# Reading a nanobody interface on glycerol dehydratase

The target is a protein from Bacillales annotated as glycerol dehydratase, and the sequence shown may be a single domain. The modelled site spans helices, strands and loops, including a leucine-rich stretch at the C-terminus.

Target sequence: MNKSSIYITILYNSALPPNQIQEVCAGLEEEGVPFLLQKWDKAGSFIELGKEAASRSPLEVGIGIDQNEDLCVHHDKLKQEEPYLQDKLQNGRTLGKNAARLIKGLPLSL

Starting nanobody (VHH) sequence: EVQLLESGGGEVQPGGSLRLSCAASGFTIGLYYVSWYRQAPGKQREWVSVINFFGITNYAESVKGRFTISRDNAKNTLYLQMSSLRAEDTAVYYCAKANPSLDRPLTYYWGQGTLVTVKP

A model of the two together, with the target as the first chain:
Amino acid sequence: MNKSSIYITILYNSALPPNQIQEVCAGLEEEGVPFLLQKWDKAGSFIELGKEAASRSPLEVGIGIDQNEDLCVHHDKLKQEEPYLQDKLQNGRTLGKNAARLIKGLPLSL
Amino acid sequence: EVQLLESGGGEVQPGGSLRLSCAASGFTIGLYYVSWYRQAPGKQREWVSVINFFGITNYAESVKGRFTISRDNAKNTLYLQMSSLRAEDTAVYYCAKANPSLDRPLTYYWGQGTLVTVKP
């Protein structure tokens, strides 16, 4: 079945400057995984945003980034408090790379 | 609490086969990216194989074509079928699940391991 797009959604708090999000995107691009950036104007933790991003994503995997510059990689079917990965936005390039590698079934960068 | 328990290791002749099991508790194995690693005496732990949520599998080049990763979601168990075993496959084998962390470095939950010895 090829009708579903292959991408993940990134939800980020609208208070964050877009250029801080670009390193997360660069990590995904380096591994060849497409993404869709969407602003989030409401209150929410990075875990809540990650879960919501996953629910919007055709791949059921999403990234949430909150106003405190915390982020996670989450999945639509996981328990709320159990994301795949979490980190600080300053490490966003590595987290984006690892999100892609999770999806592709490749070893994670430690 | 996440727990991983490896079993199925033992002594085997070169060219032989073994099947390793990793019983998981505290998480649903079919929803996660789960890996096998191994550590030979005096060497660093090295990646062997992985299966992700989608069922996509990958292998280290040294084991490709000889090892097969699989899982049984009903038993919450990961497997590693090893064949054409060689002396260099002698190691303690571990299954692993990534441990989320806000601080670096990324860590894993590990089992206690199961020893595989391929006689020279």

Residues are numbered sequentially along each chain, not by an antibody scheme. All structures and mutation effects are inferred from computational predictions rather than measured.

Each variant is built on, and compared with, the current lead, initially the starting nanobody. Its mutations carry forward only if it takes over as lead.

## CDR1, CDR2 and the target's loops

How does the binder respond to Y33N/N52W, in CDR1 and CDR2?

Prediction: The variant underperforms severely in silico. In the current lead, Tyr33 lies against target Leu102, Gly105, Leu106 and Leu108 and hydrogen-bonds to the Leu106 backbone, while binder Asn52 bonds to the backbone of target Leu102 and Ile103. The variant cannot be placed reliably, so its contacts are unknown and neither mutation can be singled out.

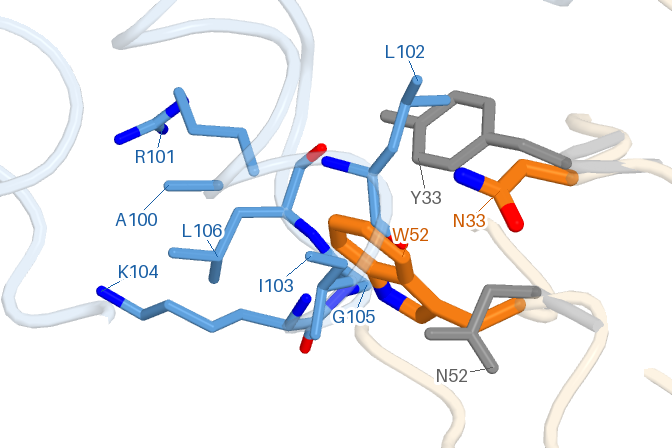
Y33N/N52W laid onto the earlier pose near target Leu102, Ile103 and Leu106, with old side chains gray, new ones orange and target residues blue. The close-ups each come from a single predicted structure, whose polar contacts are dashed; the text follows the consensus of the predictions, so the two can differ.

What does F53S do in the binder's CDR2?

Prediction: Predicted affinity decreases. Binder Phe53 rests against target His75, whereas serine hydrogen-bonds to target Tyr84 instead. The new polar contact probably does not repay the loss of the ring's packing surface.

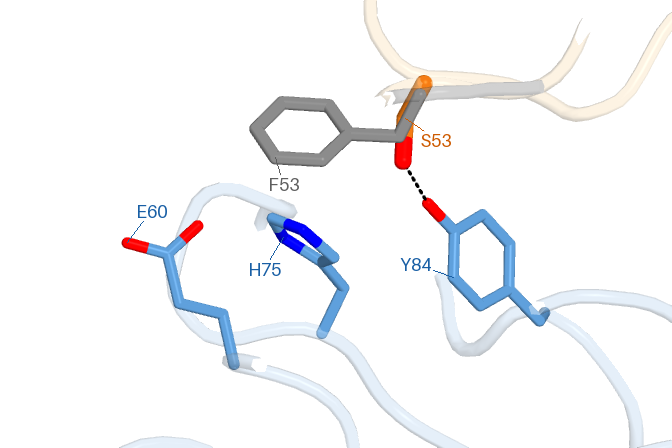
F53S beside target Glu60, His75 and Tyr84.

How does Y32M/N58Q, spanning CDR1 and CDR2, compare?

Prediction: Predicted binding is much weaker. Binder Tyr32 contacts target Leu78 and Tyr84 and hydrogen-bonds to Glu82, while binder Asn58 bonds to the backbone of target Gly105. Methionine lacks a hydroxyl and glutamine holds its amide farther out, but without a dependable model of the complex, either explanation is tentative.

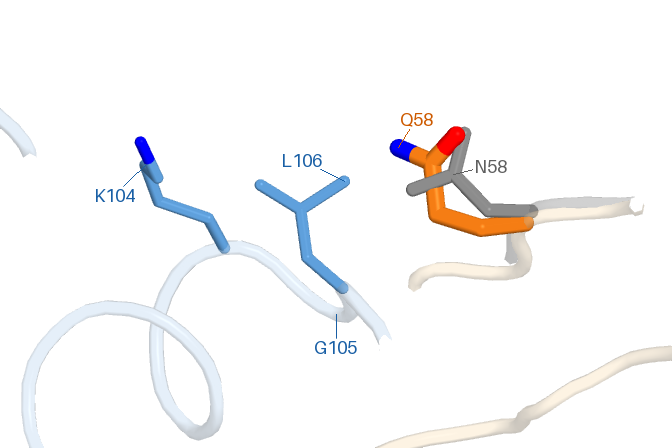
N58Q near target Lys104, Gly105 and Leu106.

What follows from N58D/R104Y, in CDR2 and CDR3?

Prediction: Predicted affinity decreases sharply, and no reliable binding arrangement emerges. Binder Arg104 only grazes target Asn91 and Leu110 in the current lead, which makes position 58 the likelier cause. Aspartate resembles asparagine in shape, but its negative charge and lack of a hydrogen-bond donor may suit the backbone at target Gly105 poorly.

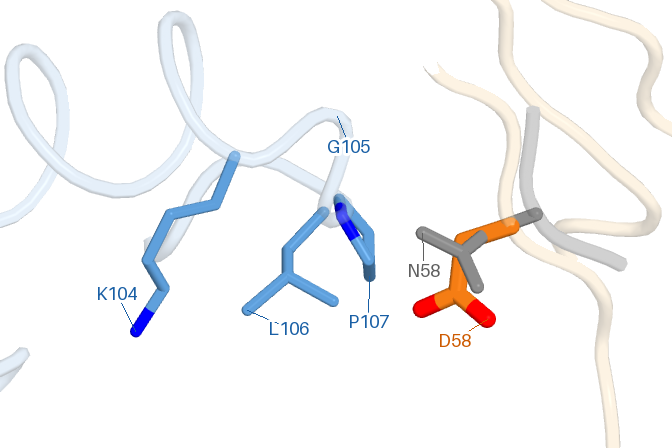
N58D alongside target Lys104 through Pro107.

What is the effect of F54Y in CDR2?

Prediction: Predicted binding is stronger, and this variant becomes the current lead. Binder Phe54 packs against target Leu59; tyrosine hydrogen-bonds to that residue's backbone and contacts target Ile103. The mutation is isolated here, and the added hydroxyl plausibly anchors the ring while preserving its nonpolar surface.

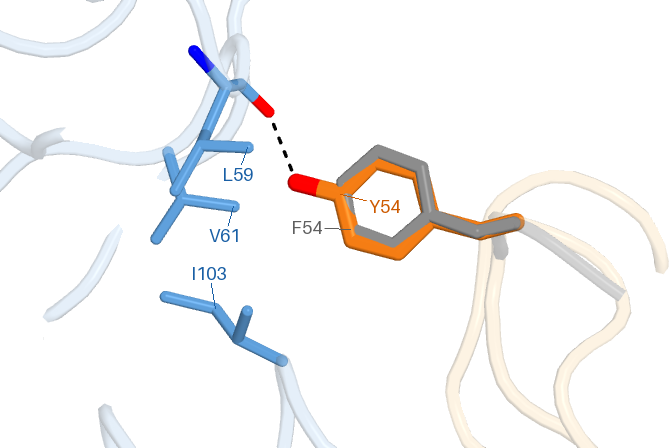
F54Y with target Leu59, Val61 and Ile103.

## CDR3 and its neighbors across the strands and tail

How does Y33S/Y108F, in CDR1 and CDR3, fare?

Prediction: It outperforms the current lead in silico, and both mutations carry forward. Binder Ser33 only brushes target Leu102, giving up tyrosine's broad packing and its bonds to the backbone of target Leu106 and Leu108. Binder Tyr32 also loses its bonds to target Glu82.

In exchange, binder Phe108 settles against target Leu110, which Tyr108 hardly reached, and binder Val50 meets target Leu106. Better nonpolar packing may outweigh the losses, but the pair does not show that serine itself helps.

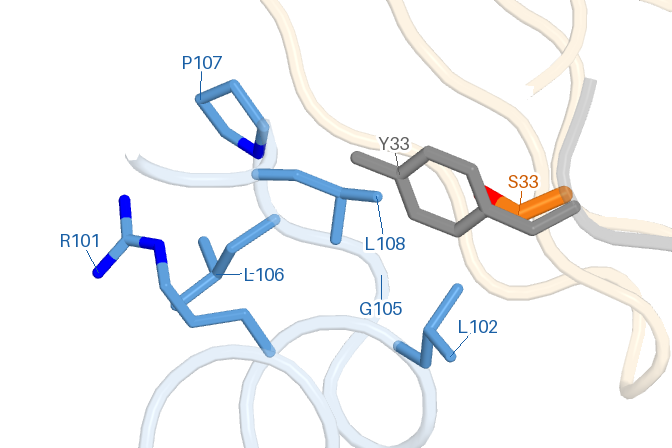
Y33S facing target Leu102, Gly105, Leu106 and Leu108.

What happens with A98L/R104H, both in CDR3?

Prediction: Predicted binding is reduced. Binder Leu98 presses against target Leu85 and Leu108, which alanine only skims, while binder His104 loses arginine's faint contact with target Asp87. Binder Tyr32 regains a bond to target Glu82. These mostly added contacts do not explain the decline.

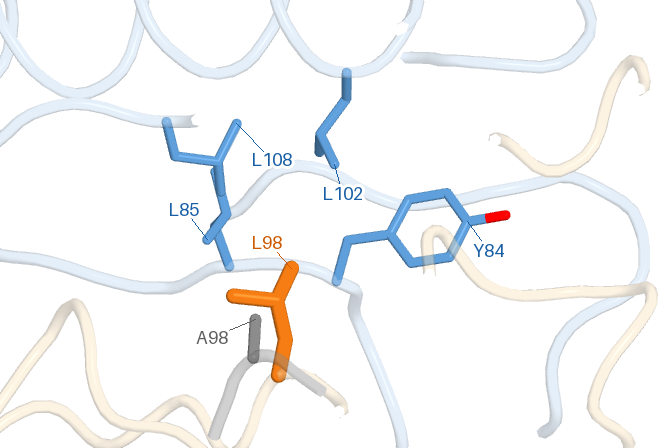
A98L among target Leu85, Leu102 and Leu108.

Where does F53V/P100E, in CDR2 and CDR3, rank?

Prediction: Predicted affinity decreases greatly. In the current lead, Phe53 nestles among target Val61, His75, Tyr84 and Leu102, and binder Pro100 lies on target Leu85 and Gln86. Both replacements make only glancing contact. Lost packing is the likely cause, consistent with F53S, though replacing a rigid proline with a charged residue may also matter.

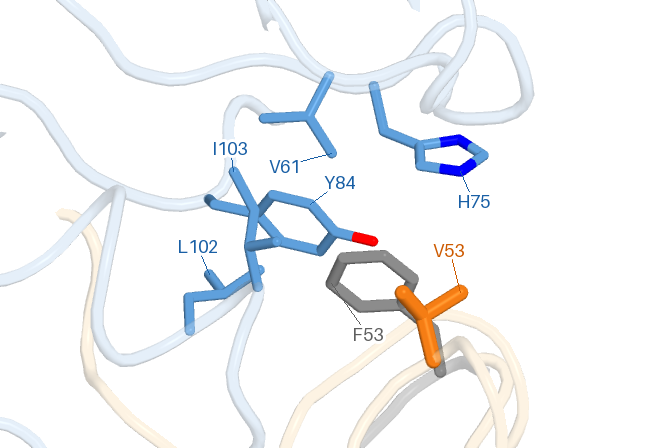
F53V amid target Val61, His75, Tyr84 and Leu102.

What does S101G do within CDR3?

Prediction: Predicted binding is essentially unchanged, so the current lead stays. Binder Ser101 lightly touches target Gln86 and Asp87, and glycine just reaches Gln86. Binder Leu102 also loses contact with target Phe46, suggesting that neither this contact nor the serine hydroxyl contributes much.

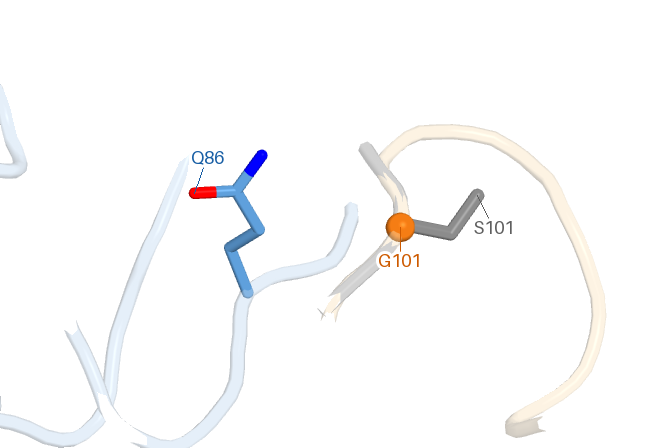
S101G next to target Gln86.

How does the CDR2 pair Y54F/N58R perform?

Prediction: It underperforms by a wide margin in silico. Binder Phe54 still meets target Leu59 and Ile103 but loses the hydroxyl's backbone bond. Binder Arg58 bonds to the backbone of target Lys104 instead of Gly105, and binder Val50 and Leu102 lose packing against target Leu106 and Phe46, respectively. Undoing F54Y probably accounts for some of the loss, and the long arginine may add to it.

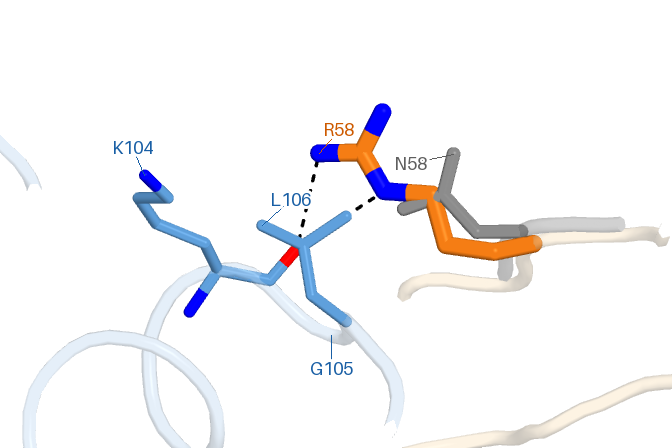
N58R beside target Lys104, Gly105 and Leu106.

What comes of P100A/L102I in CDR3?

Prediction: Predicted affinity holds about level, and neither mutation is kept. Binder Ala100 retains proline's contact with target Leu85 but not Gln86. At binder position 102, isoleucine keeps target Gln86 and trades Phe46 and Asp87 for Asp70. This part of the loop seems to tolerate modest nonpolar substitutions.

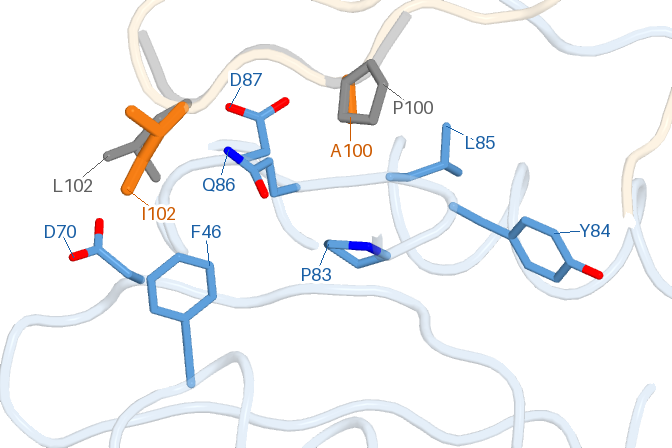
P100A/L102I near target Phe46, Asp70, Leu85 and Gln86.

## Around the target's C-terminal stretch and Tyr84

How does Y32I/N52H, in CDR1 and CDR2, affect the design?

Prediction: Predicted binding is far weaker. Binder Tyr32 leans on target Leu78 and Tyr84, while binder Asn52 touches target Gly105 and bonds to the backbone of Leu102 and Ile103. The variant's placement is too uncertain to read contacts from. Histidine may fail to reproduce the amide's geometry, although this pair cannot separate the mutations.

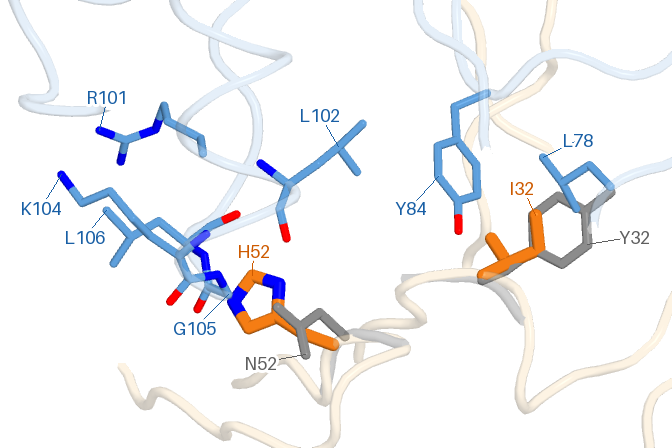
Y32I/N52H laid onto the earlier pose, with target Leu78, Tyr84, Leu102 and Gly105.

What is the result of N58E/L106F, in CDR2 and CDR3?

Prediction: There is a large decrease in predicted affinity. Binder Glu58 still touches target Leu106 but loses asparagine's bond and packing at Gly105. Binder Phe106 keeps leucine's contacts with target Leu108 and Leu110 and adds Leu85. The lost backbone bond is the more apparent liability, though a cost from the larger ring cannot be excluded.

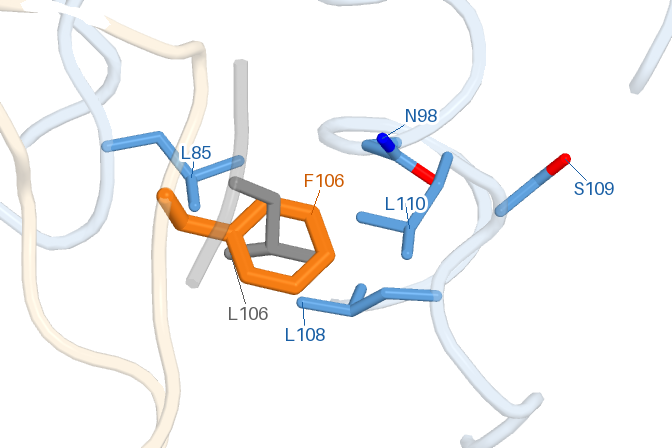
L106F with target Leu85, Leu108 and Leu110.

How does S33Y/A98P, in CDR1 and CDR3, compare?

Prediction: Predicted binding is improved, making this the current lead. Where serine made little contact, binder Tyr33 packs against target Leu102, Leu106 and Leu108 and bonds to the backbone of Leu106 and Leu108. Binder Pro98 sits closer against target Leu108 than alanine did. Binder Tyr32 recovers a bond to target Glu82, and binder Val50 shifts from target Leu106 to Gly105.

Proline may steady CDR3 while tyrosine fills out the interface. Since an earlier variant gained ground while losing Tyr33, the ring cannot take sole credit.

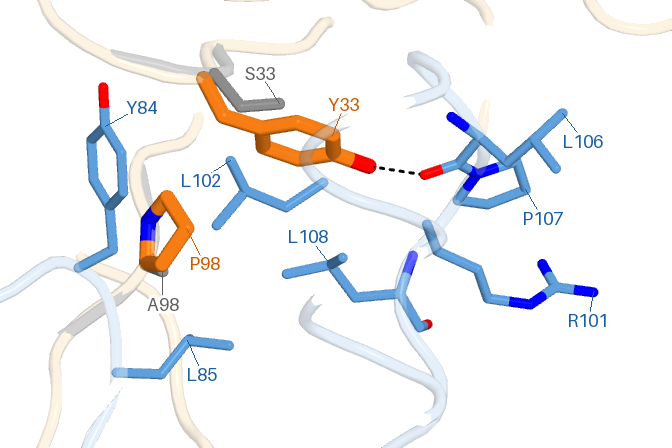
S33Y/A98P facing target Leu85, Leu102, Leu106 and Leu108.

What happens with Y32I/V50A, in CDR1 and CDR2?

Prediction: Predicted binding is about the same, and the current lead is retained. Binder Ile32 keeps target Tyr84 but loses Leu78 and the Glu82 bond, while binder Ala50 draws back from target Gly105. Binder Tyr33 picks up that contact but loses its bond to the target Leu108 backbone. Binder Asn58 and Arg104 gain packing against target Leu106 and Asp87, respectively, which may compensate.

Tolerance of Y32I here points toward N52H as the problem in Y32I/N52H, although the backgrounds differ.

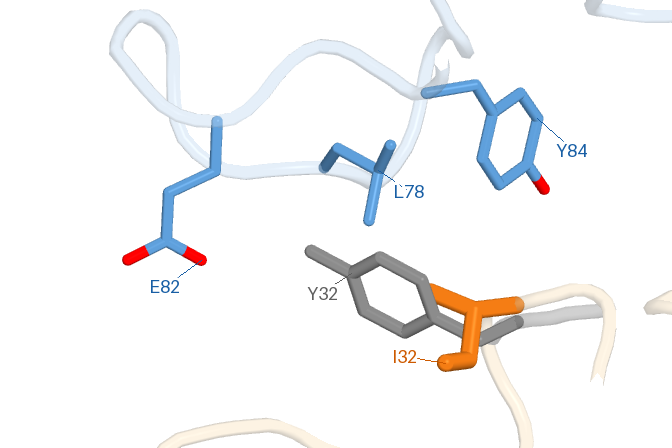
Y32I beside target Leu78, Glu82 and Tyr84.

## CDR2 and CDR1 along the target backbone

What does N52I/F53L do in CDR2?

Prediction: Predicted binding is greatly reduced. Binder Ile52 still touches target Gly105 but cannot make asparagine's bonds to the backbone of target Leu102 and Ile103. Binder Leu53 keeps target His75 and adds Lys77. Nearby, binder Tyr54 exchanges its bond to target Leu59 for one to Glu60 and leaves Ile103, while binder Asn58 loses packing at target Gly105. Removing the amide may unsettle the whole loop.

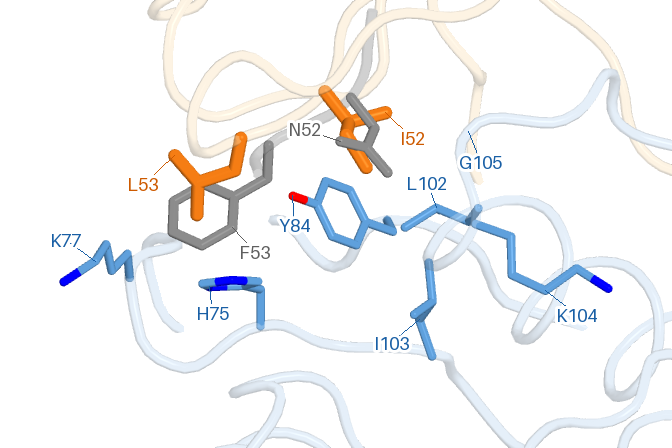
N52I/F53L near target His75, Lys77, Leu102 and Ile103.

How does I56D/N58H, also in CDR2, fare?

Prediction: This variant underperforms heavily in silico. Binder position 56 only skims target Ile103 and Lys104, before and after. Binder His58 keeps the backbone bond to target Gly105 and adds packing against Leu106, but loses asparagine's bond to the Lys104 backbone. Such modest changes do not clearly explain so large a drop.

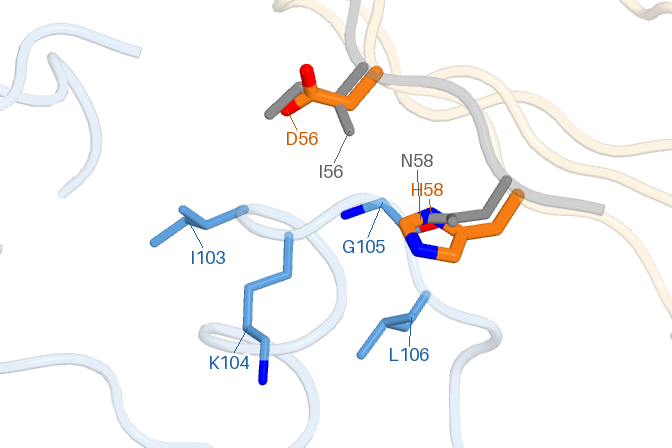
I56D/N58H alongside target Ile103 through Leu106.

What follows from Y32V/Y33A in CDR1?

Prediction: Predicted affinity decreases steeply. Binder Val32 retains only target Tyr84, much as the tolerated isoleucine did. Binder Ala33 gives up tyrosine's leucine packing and backbone bonds, while binder Val50 gains target Leu106. Losing Tyr33 may matter, but serine was acceptable there earlier, so any cost probably depends on neighbors such as binder positions 32 and 98.

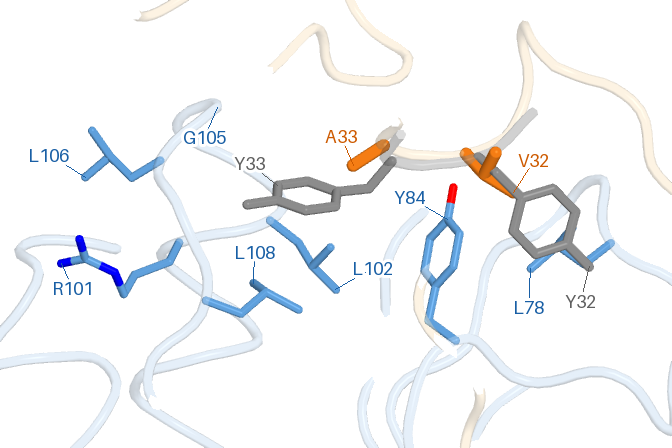
Y32V/Y33A with target Leu78, Tyr84, Leu102 and Leu108.

Where does Y33F/N52T, in CDR1 and CDR2, rank?

Prediction: Predicted binding is much weaker than the current lead's. Binder Phe33 stays against target Leu102 and Leu108 but loses Leu106 and the hydroxyl's backbone bonds. Binder Thr52 merely brushes target Leu102 and Gly105, without asparagine's bonds, and binder Asn58 loses packing at target Gly105. Even these conservative mutations remove bonds to the target backbone, which probably explains the decline.

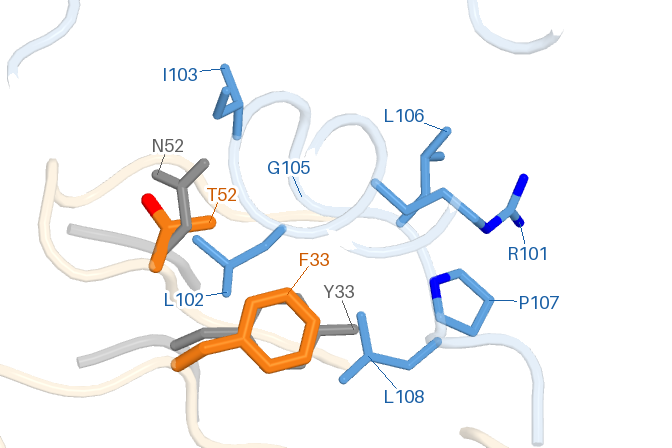
Y33F/N52T facing target Leu102, Ile103, Leu106 and Leu108.

## The whole interface

The best design in the series carries F54Y/A98P/Y108F relative to the start. It far outperforms the starting nanobody in silico, and its interface is predicted with confidence.

Final sequence: EVQLLESGGGEVQPGGSLRLSCAASGFTIGLYYVSWYRQAPGKQREWVSVINFYGITNYAESVKGRFTISRDNAKNTLYLQMSSLRAEDTAVYYCAKPNPSLDRPLTFYWGQGTLVTVKP

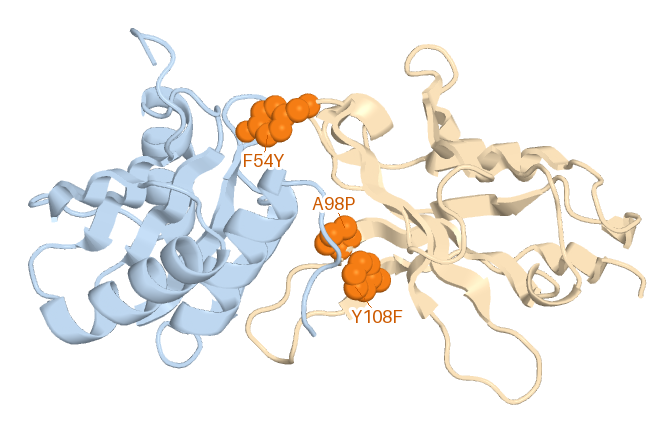
The final complex, with the target pale blue, the binder pale orange and the F54Y/A98P/Y108F side chains as orange spheres.

The predictions favor a binder that hydrogen-bonds to the target's backbone and packs against the surrounding leucines. In CDR2, that means compact amides at positions 52 and 58, reaching the backbone from target Leu102 to Gly105. Every variant replacing either asparagine does far worse, although each also carries another mutation. Single mutations support binder Phe53 against target His75, and binder Tyr54 bonding to the backbone of target Leu59.

Along the target's leucine-rich tail, the favored combination is binder Tyr33 with nonpolar Pro98, Leu106 and Phe108, though their individual contributions are unresolved. Binder positions 32, 50 and 100 to 102 accept some small or nonpolar substitutions.

The predictions argue against charged, bulkier or nonpolar replacements for the CDR2 asparagines, small side chains at binder position 53, removal of the Tyr54 hydroxyl, and shrinking both CDR1 tyrosines together.